# Side-chain preferences of a nanobody against a DUF2624 protein

The starting design was a 121-residue nanobody modelled against a largely helical surface of a DUF2624 domain-containing protein from Bacillales.

Target sequence: MNPFVQQFINQKLKTITVDELLKHAKNYNINLSQAEAAKIITILKAEKNISIDNDEQHRNIIKKIGKEVNVNLAKKANELLRQFKK

Starting design: DVQLVESGGGLVQPGGSLRLSCAASGFTFRLYKLGWFRQAPGKEREFIGAIFPIGNITYYEVSEKGRFTISRDNSKNTLYLQMNSLRPEDTAVYYCAATSNLFRLKSYDYWGQGTLVTVSS

This is the structural model for those sequences.
């Protein structure tokens, strides 16, 4: 039921830059360093396709952020993801 | 308090054009997905299309066939619907809507009271 949203998200992830991610994070009151943004982009781009309906995939991405970047950013990312789904 | 107020509706002849506006307040406008819906008397509310906060990407239901254009001006907290080549079948109350829910295309939390568009010979 969300083929447009699905395509939009994956197309955006293919082209997202560090500067772009920093701008979005700032809009959502998430403090993010350039190094942290680069790590998050690497984690996201490792997924060939992100399904907006795959909760297990989302949980695994959040776990990677917690392990590879920091736990507080993983918590904030999870909260934002809930907002986008509800 | 969230408020959405539509304006620009009225009586128009077939083939004419109208531009609807939706003034928004009470939320961070640039971060919200915005949509236009319409409801003719006795019919279900119909989704027209949406404009996303990221990249201002727009989606339209196929039935509109390029007659309608959705745009937004974040500096004025205003959403627009440009309607061209209007037909009597476009007669409806038009609603704007807003949500922070970016993943569900047709799901919206906040709604305006609507503006009536009548297309008649």
């Amino acid at each position: 039921m969300n083929p447009f949203v699905q395509q939009f998200i994956n197309q955006k992830l293919k082209t997202i830059t560090v500067d772009e991610l920093l701008k979005h994070a700032k809009n959502y009151n998430i403090n993010l360093s350039q190094a942290e943004a680069a790590k998050i982009i690497t984690i996201l781009k490792a997924e060939k396709n992100i399904s907006i309906d795959n909760d297990e995939q989302h949980r695994n991405i959040i776990k990677k952020i917690g392990k590879e970047v920091n736990v507080n950013l993983a918590k904030k990312a999870n909260e934002l993801l809930r907002q986008f789904k509800k | 308090d969230v408020q959405l107020v539509e304006s620009g509706g009225g009586l128009v002849q077939p083939g004419g054009s109208l531009r609807l506006s939706c003034a928004a307040s009470g939320f961070t406008f640039r971060l919200y997905k915005l949509g236009w819906f319409r409801q003719a008397p006795g019919k279900e509310r119909e989704f027209i299309g949406a404009i996303f906060p990221i990249g201002n990407i727009t989606y339209y239901e196929v039935s509109e066939k390029g007659r309608f254009t959705i745009s937004r001006d974040n500096s004025k907290n205003t959403l627009y619907l440009q309607m061209n080549s209007l037909r009597p079948e476009d007669t409806a109350v038009y609603y704007c809507a807003a949500t922070s829910n970016l993943f569900r295309l047709k799901s919206y939390d906040y709604w305006g009271q609507g503006t009536l568009v009548t297309v008649s010979s």

Numbering runs sequentially along each chain, without an antibody scheme. In CDR1, R30 and L31 met target N27 and Y28. In CDR2, F52, I54, I57 and Y59 covered target F4, F8, K12 and H24. CDR3 followed the target's C-terminal end, with F103 lying against target I9, I52, L81, F84 and K85.

All structures and outcomes were computational predictions, not measurements. Each trial was compared with the parent sequence, the best design up to that point.

## 1. L102M

L102M left predicted affinity essentially unchanged and was not retained. Like leucine, methionine at this CDR3 position rested against target F84 and shared a backbone hydrogen bond with it, suggesting that either aliphatic side chain served.

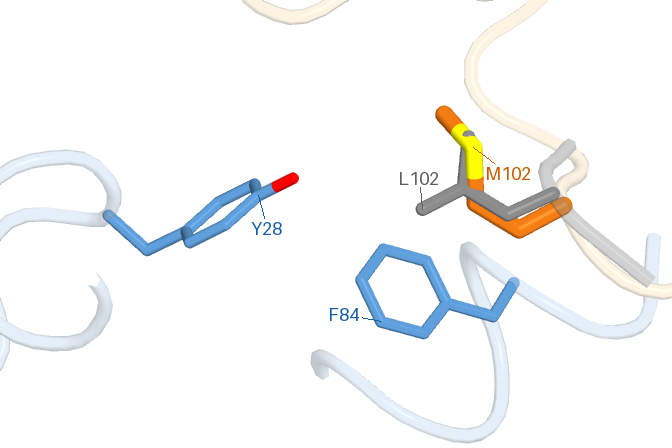
L102M beside target Y28 and F84, with the old side chain gray, the new one orange and target residues blue. Here and below, any dashes link polar atoms that lie close in one sampled model; the description keeps to bonds found in a majority of the models.

## 2. N101R

N101R was predicted to improve binding and entered the parent sequence. Arginine kept asparagine's contact with target K86 and the hydrogen bond to its backbone. Binder R104 gained contact with K86, while R30 lost its bond to target N27. Because K86 ends the modelled chain, a positive charge may have suited its terminal carboxylate.

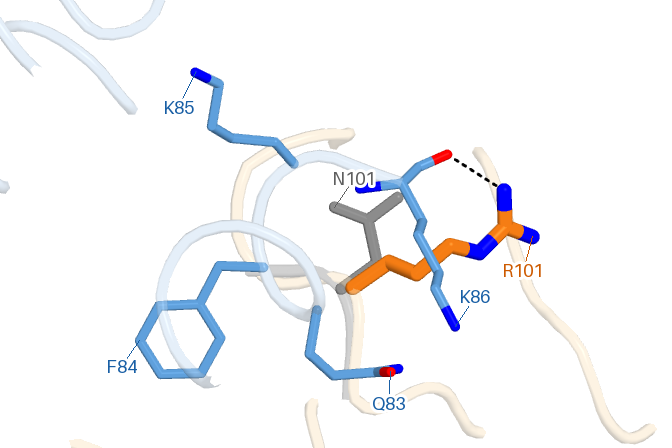
N101R beside target Q83, F84, K85 and K86.

## 3. T58V and L102F

Together, T58V and L102F came out behind in the prediction and were dropped. Position 58 in CDR2 still only grazed target F4, and F102 preserved leucine's interactions with target F84. The contacts did not explain the decline.

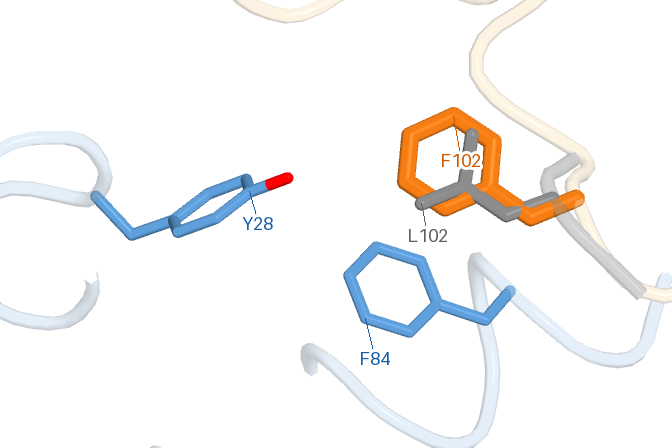
L102F beside target Y28 and F84.

## 4. L31T

The L31T variant was predicted to bind more tightly and became the parent sequence. Threonine stayed against target N27 and Y28, while its CDR1 neighbour R30 settled against N27 and recovered its hydrogen bond. A smaller, more polar side chain may have let the loop sit more favorably.

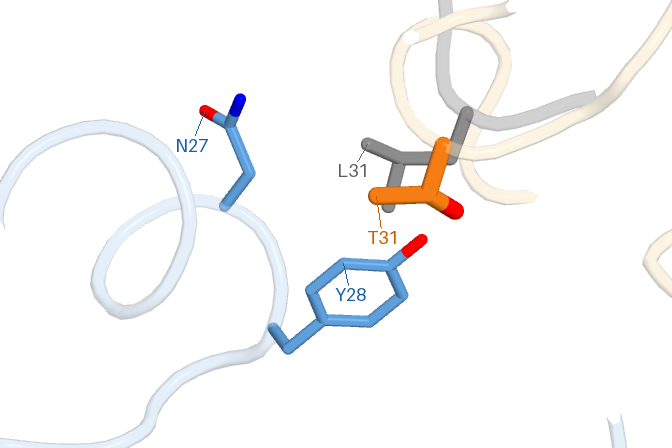
L31T beside target N27 and Y28.

## 5. F52K

F52K was expected to reduce affinity sharply and was rejected. Phenylalanine had rested against target F4, whereas the lysine variant could not be placed reliably. A charge was probably poorly accommodated on this hydrophobic patch.

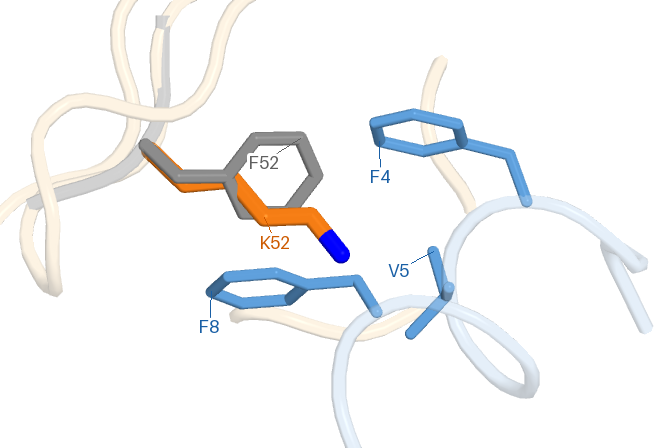
F52K, laid onto the earlier design's pose, beside target F4, V5 and F8.

## 6. I57S and S100L

Predicted affinity was higher with I57S and S100L, and both were carried forward. In CDR2, serine kept isoleucine's contact with target F8 but not F4. In CDR3, leucine gave up serine's hydrogen bond to target Q83 and only brushed Q83 and F84. These sparser contacts did not account for the gain, and neither mutation was tested alone.

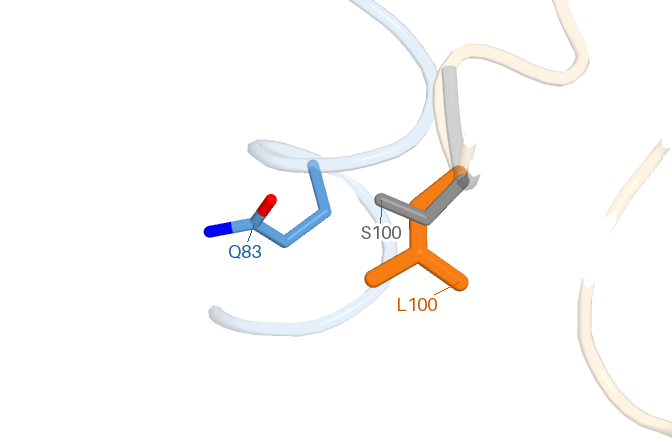
S100L beside target Q83.

## 7. R30Q

R30Q came out level in the prediction, so arginine stayed. Glutamine lost the hydrogen bond to target N27 and scarcely reached that residue, implying that the bond contributed little.

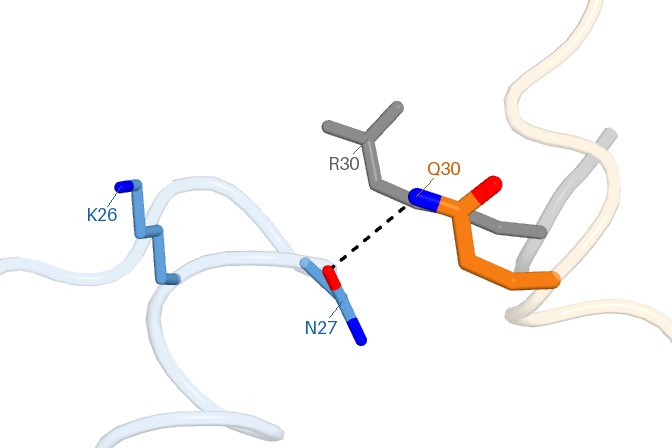
R30Q beside target K26 and N27.

## 8. F103W and R104W

The pair F103W and R104W was predicted to impair binding severely and was discarded. W103 kept phenylalanine's contacts and added a hydrogen bond to the backbone of target I52. W104 remained against target K86 but lost arginine's bond to the K85 backbone. Crowding at 103, or the lost bond and charge at 104, could have been responsible.

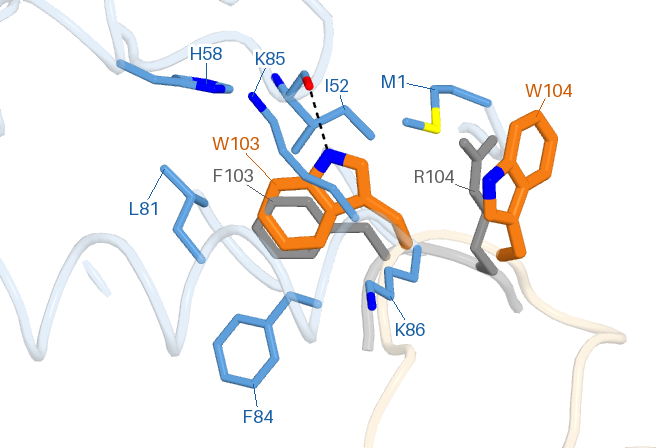
F103W and R104W among target I52, L81, F84, K85 and K86.

## 9. R101D

With R101D, predicted affinity was far lower, and the parent sequence stood. Arginine had lain against target K86; the aspartate variant had no dependable binding geometry. Repulsion from the target's terminal carboxylate was one possible cause.

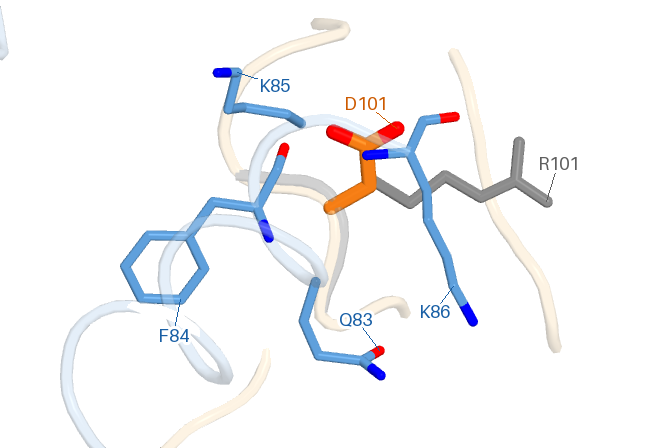
R101D, laid onto the earlier design's pose, beside target Q83 to K86.

## 10. F52W and R101E

A variant carrying F52W and R101E fell far behind in the prediction and was set aside. In the parent sequence, F52 now contacted both target F4 and F8, and R101 met K86. The variant's placement was too uncertain to assign contacts, and this trial could not separate the two mutations.

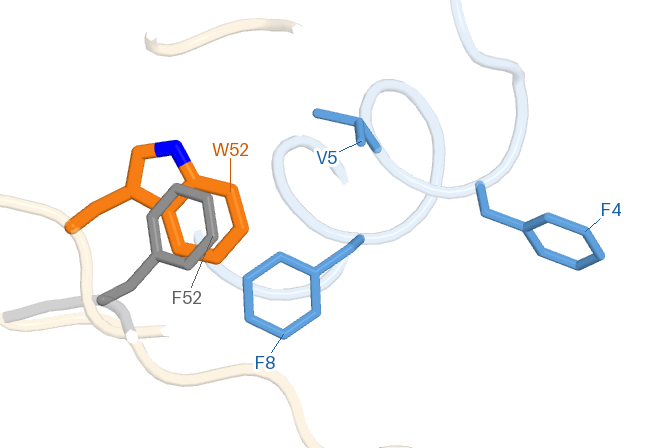
F52W beside target F4, V5 and F8.

## 11. S57G and F103R

S57G with F103R was expected to reduce affinity greatly, and neither was kept. Glycine only skimmed target F4 and F8, loosening serine's contact with the latter. R103 formed salt bridges with target D53 and D55, but lost I9, L81 and F84 as packing partners and approached the positively charged K85. Binder R104 also lost its bond to K85. The salt bridges apparently could not offset these costs.

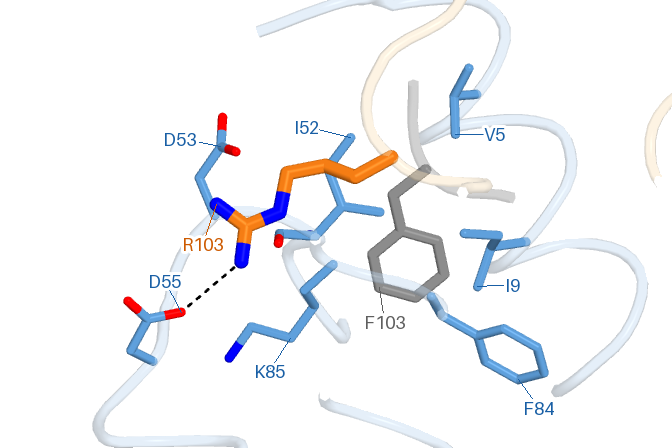
F103R among target I9, I52, D53, D55, F84 and K85.

## 12. R101E

The single mutant R101E was predicted to bind much more weakly and was rejected. Where arginine had contacted target K86, glutamate left no trustworthy pose. This echoed R101D and pointed to negative charge as the problem. R101E alone could thus explain trial 10, leaving the effect of F52W unknown.

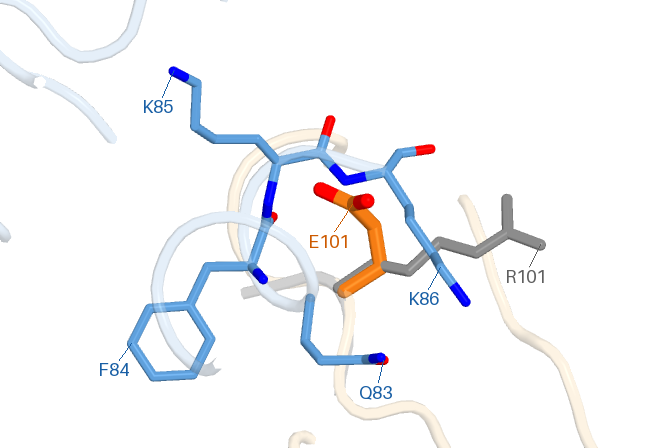
R101E, laid onto the earlier design's pose, beside target Q83 to K86.

## 13. T31Y and G55Y

Combining T31Y and G55Y gave much lower predicted affinity, so both were dropped. Y31 stayed against target N27 and Y28 and hydrogen-bonded to Y28 through its backbone. In CDR2, where glycine had hardly met target K12, Y55 contacted K12, E20 and H24 and bonded to E20. Binder R30 and L100 also gained interactions, but F52 lost target F8 and I54 lost K12. The added bulk may have displaced CDR2 from its patch.

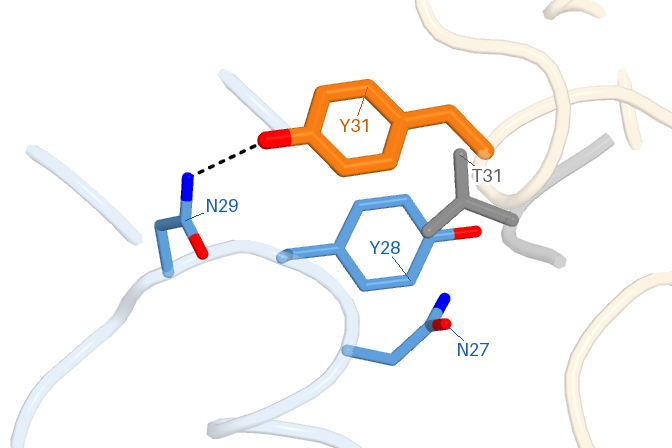
T31Y beside target N27, Y28 and N29.

## 14. F52M

F52M made no appreciable difference to predicted binding, and phenylalanine was retained. Methionine covered the same target residues, F4 and F8, although binder I54 lost contact with K12. Taken with F52K, this suggested that hydrophobicity mattered more here than an aromatic ring.

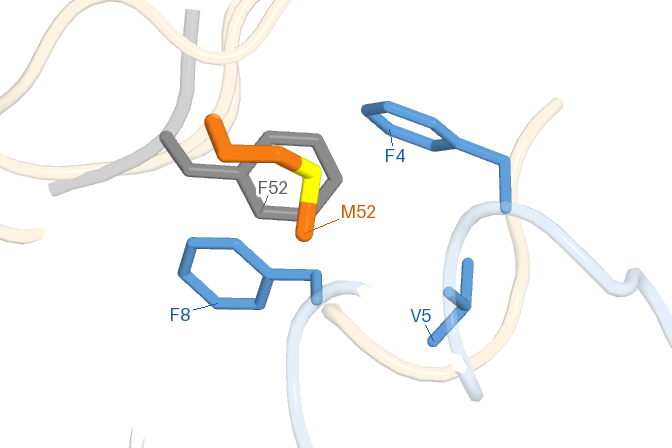
F52M beside target F4, V5 and F8.

## 15. R30Y and L105I

R30Y and L105I were jointly predicted to impair binding and were not adopted. Tyrosine stayed against target N27 without arginine's hydrogen bond, and the backbone of binder T31 gained a bond to Y28. In CDR3, isoleucine kept leucine's contact with target N2 and added V5. Since R30Q had shed the N27 bond without penalty, the contacts offered no clear explanation.

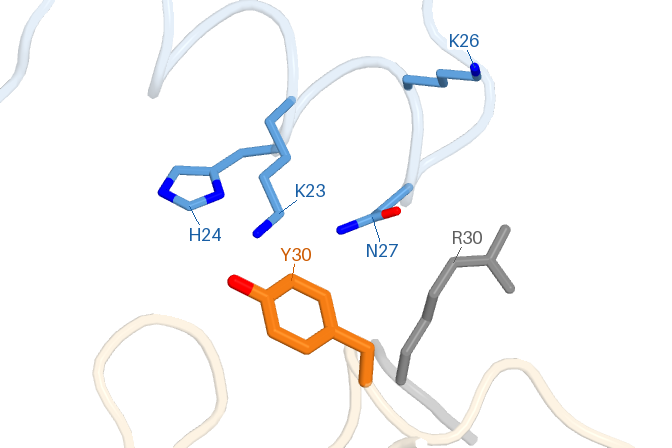
R30Y beside target K23, H24, K26 and N27.

## 16. F103T

F103T came out far behind in the prediction and was discarded. Threonine still touched target I52 and K85, kept the backbone bond with F84 and even added a hydrogen bond there. However, it no longer nestled against I9, L81 or F84, and binder R104 lost its bond to K85. It was probably too small and polar for this pocket.

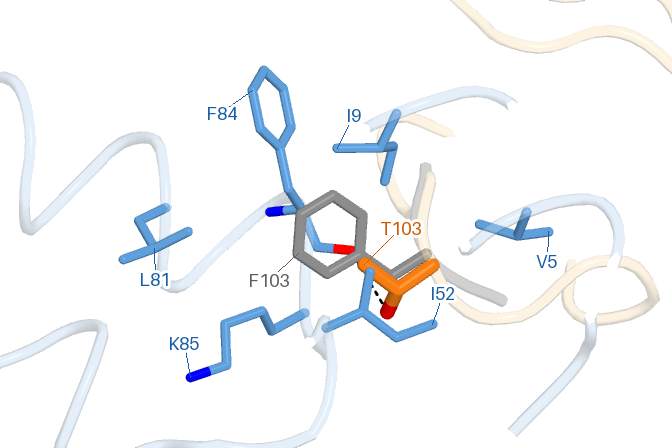
F103T among target I9, I52, L81, F84 and K85.

## The final design and the target's preferences

The best design, from trial 6, carried L31T, I57S, S100L and N101R and was predicted to bind far more tightly than the start, with a confidently modelled interface.

Final design: DVQLVESGGGLVQPGGSLRLSCAASGFTFRTYKLGWFRQAPGKEREFIGAIFPIGNSTYYEVSEKGRFTISRDNSKNTLYLQMNSLRPEDTAVYYCAATLRLFRLKSYDYWGQGTLVTVSS

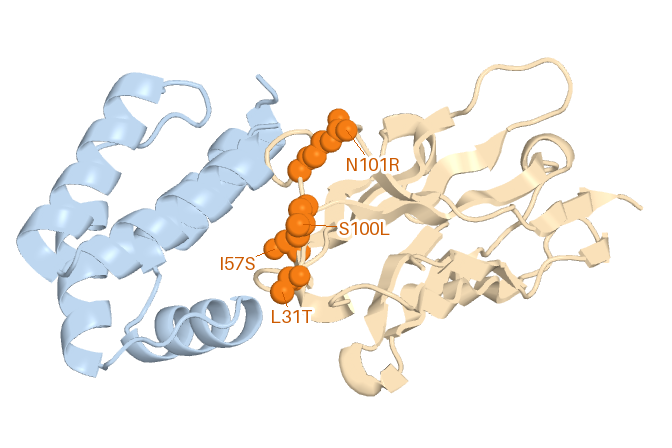
The final complex, with the target pale blue, the binder pale orange and side chains that differ from the start as orange spheres.

The predictions favored a binder with two hydrophobic anchors: phenylalanine at 103 against target I9, I52, L81 and F84, and phenylalanine or methionine at 52 against target F4 and F8. They preferred arginine at 101 beside the target's C-terminus, threonine at 31, and serine at 57 paired with leucine at 100. Position 102 accepted leucine or methionine, and position 30 arginine or glutamine.

They disfavored acidic residues at 101, lysine at 52 and threonine at 103. Arginine or tryptophan at 103, and new aromatic residues at 30, 31, 55, 102 and 104, also fared poorly, though only ever tested in pairs of mutations. Overall, the predictions favored preserving the fit of the hydrophobic anchors over adding hydrogen bonds or salt bridges.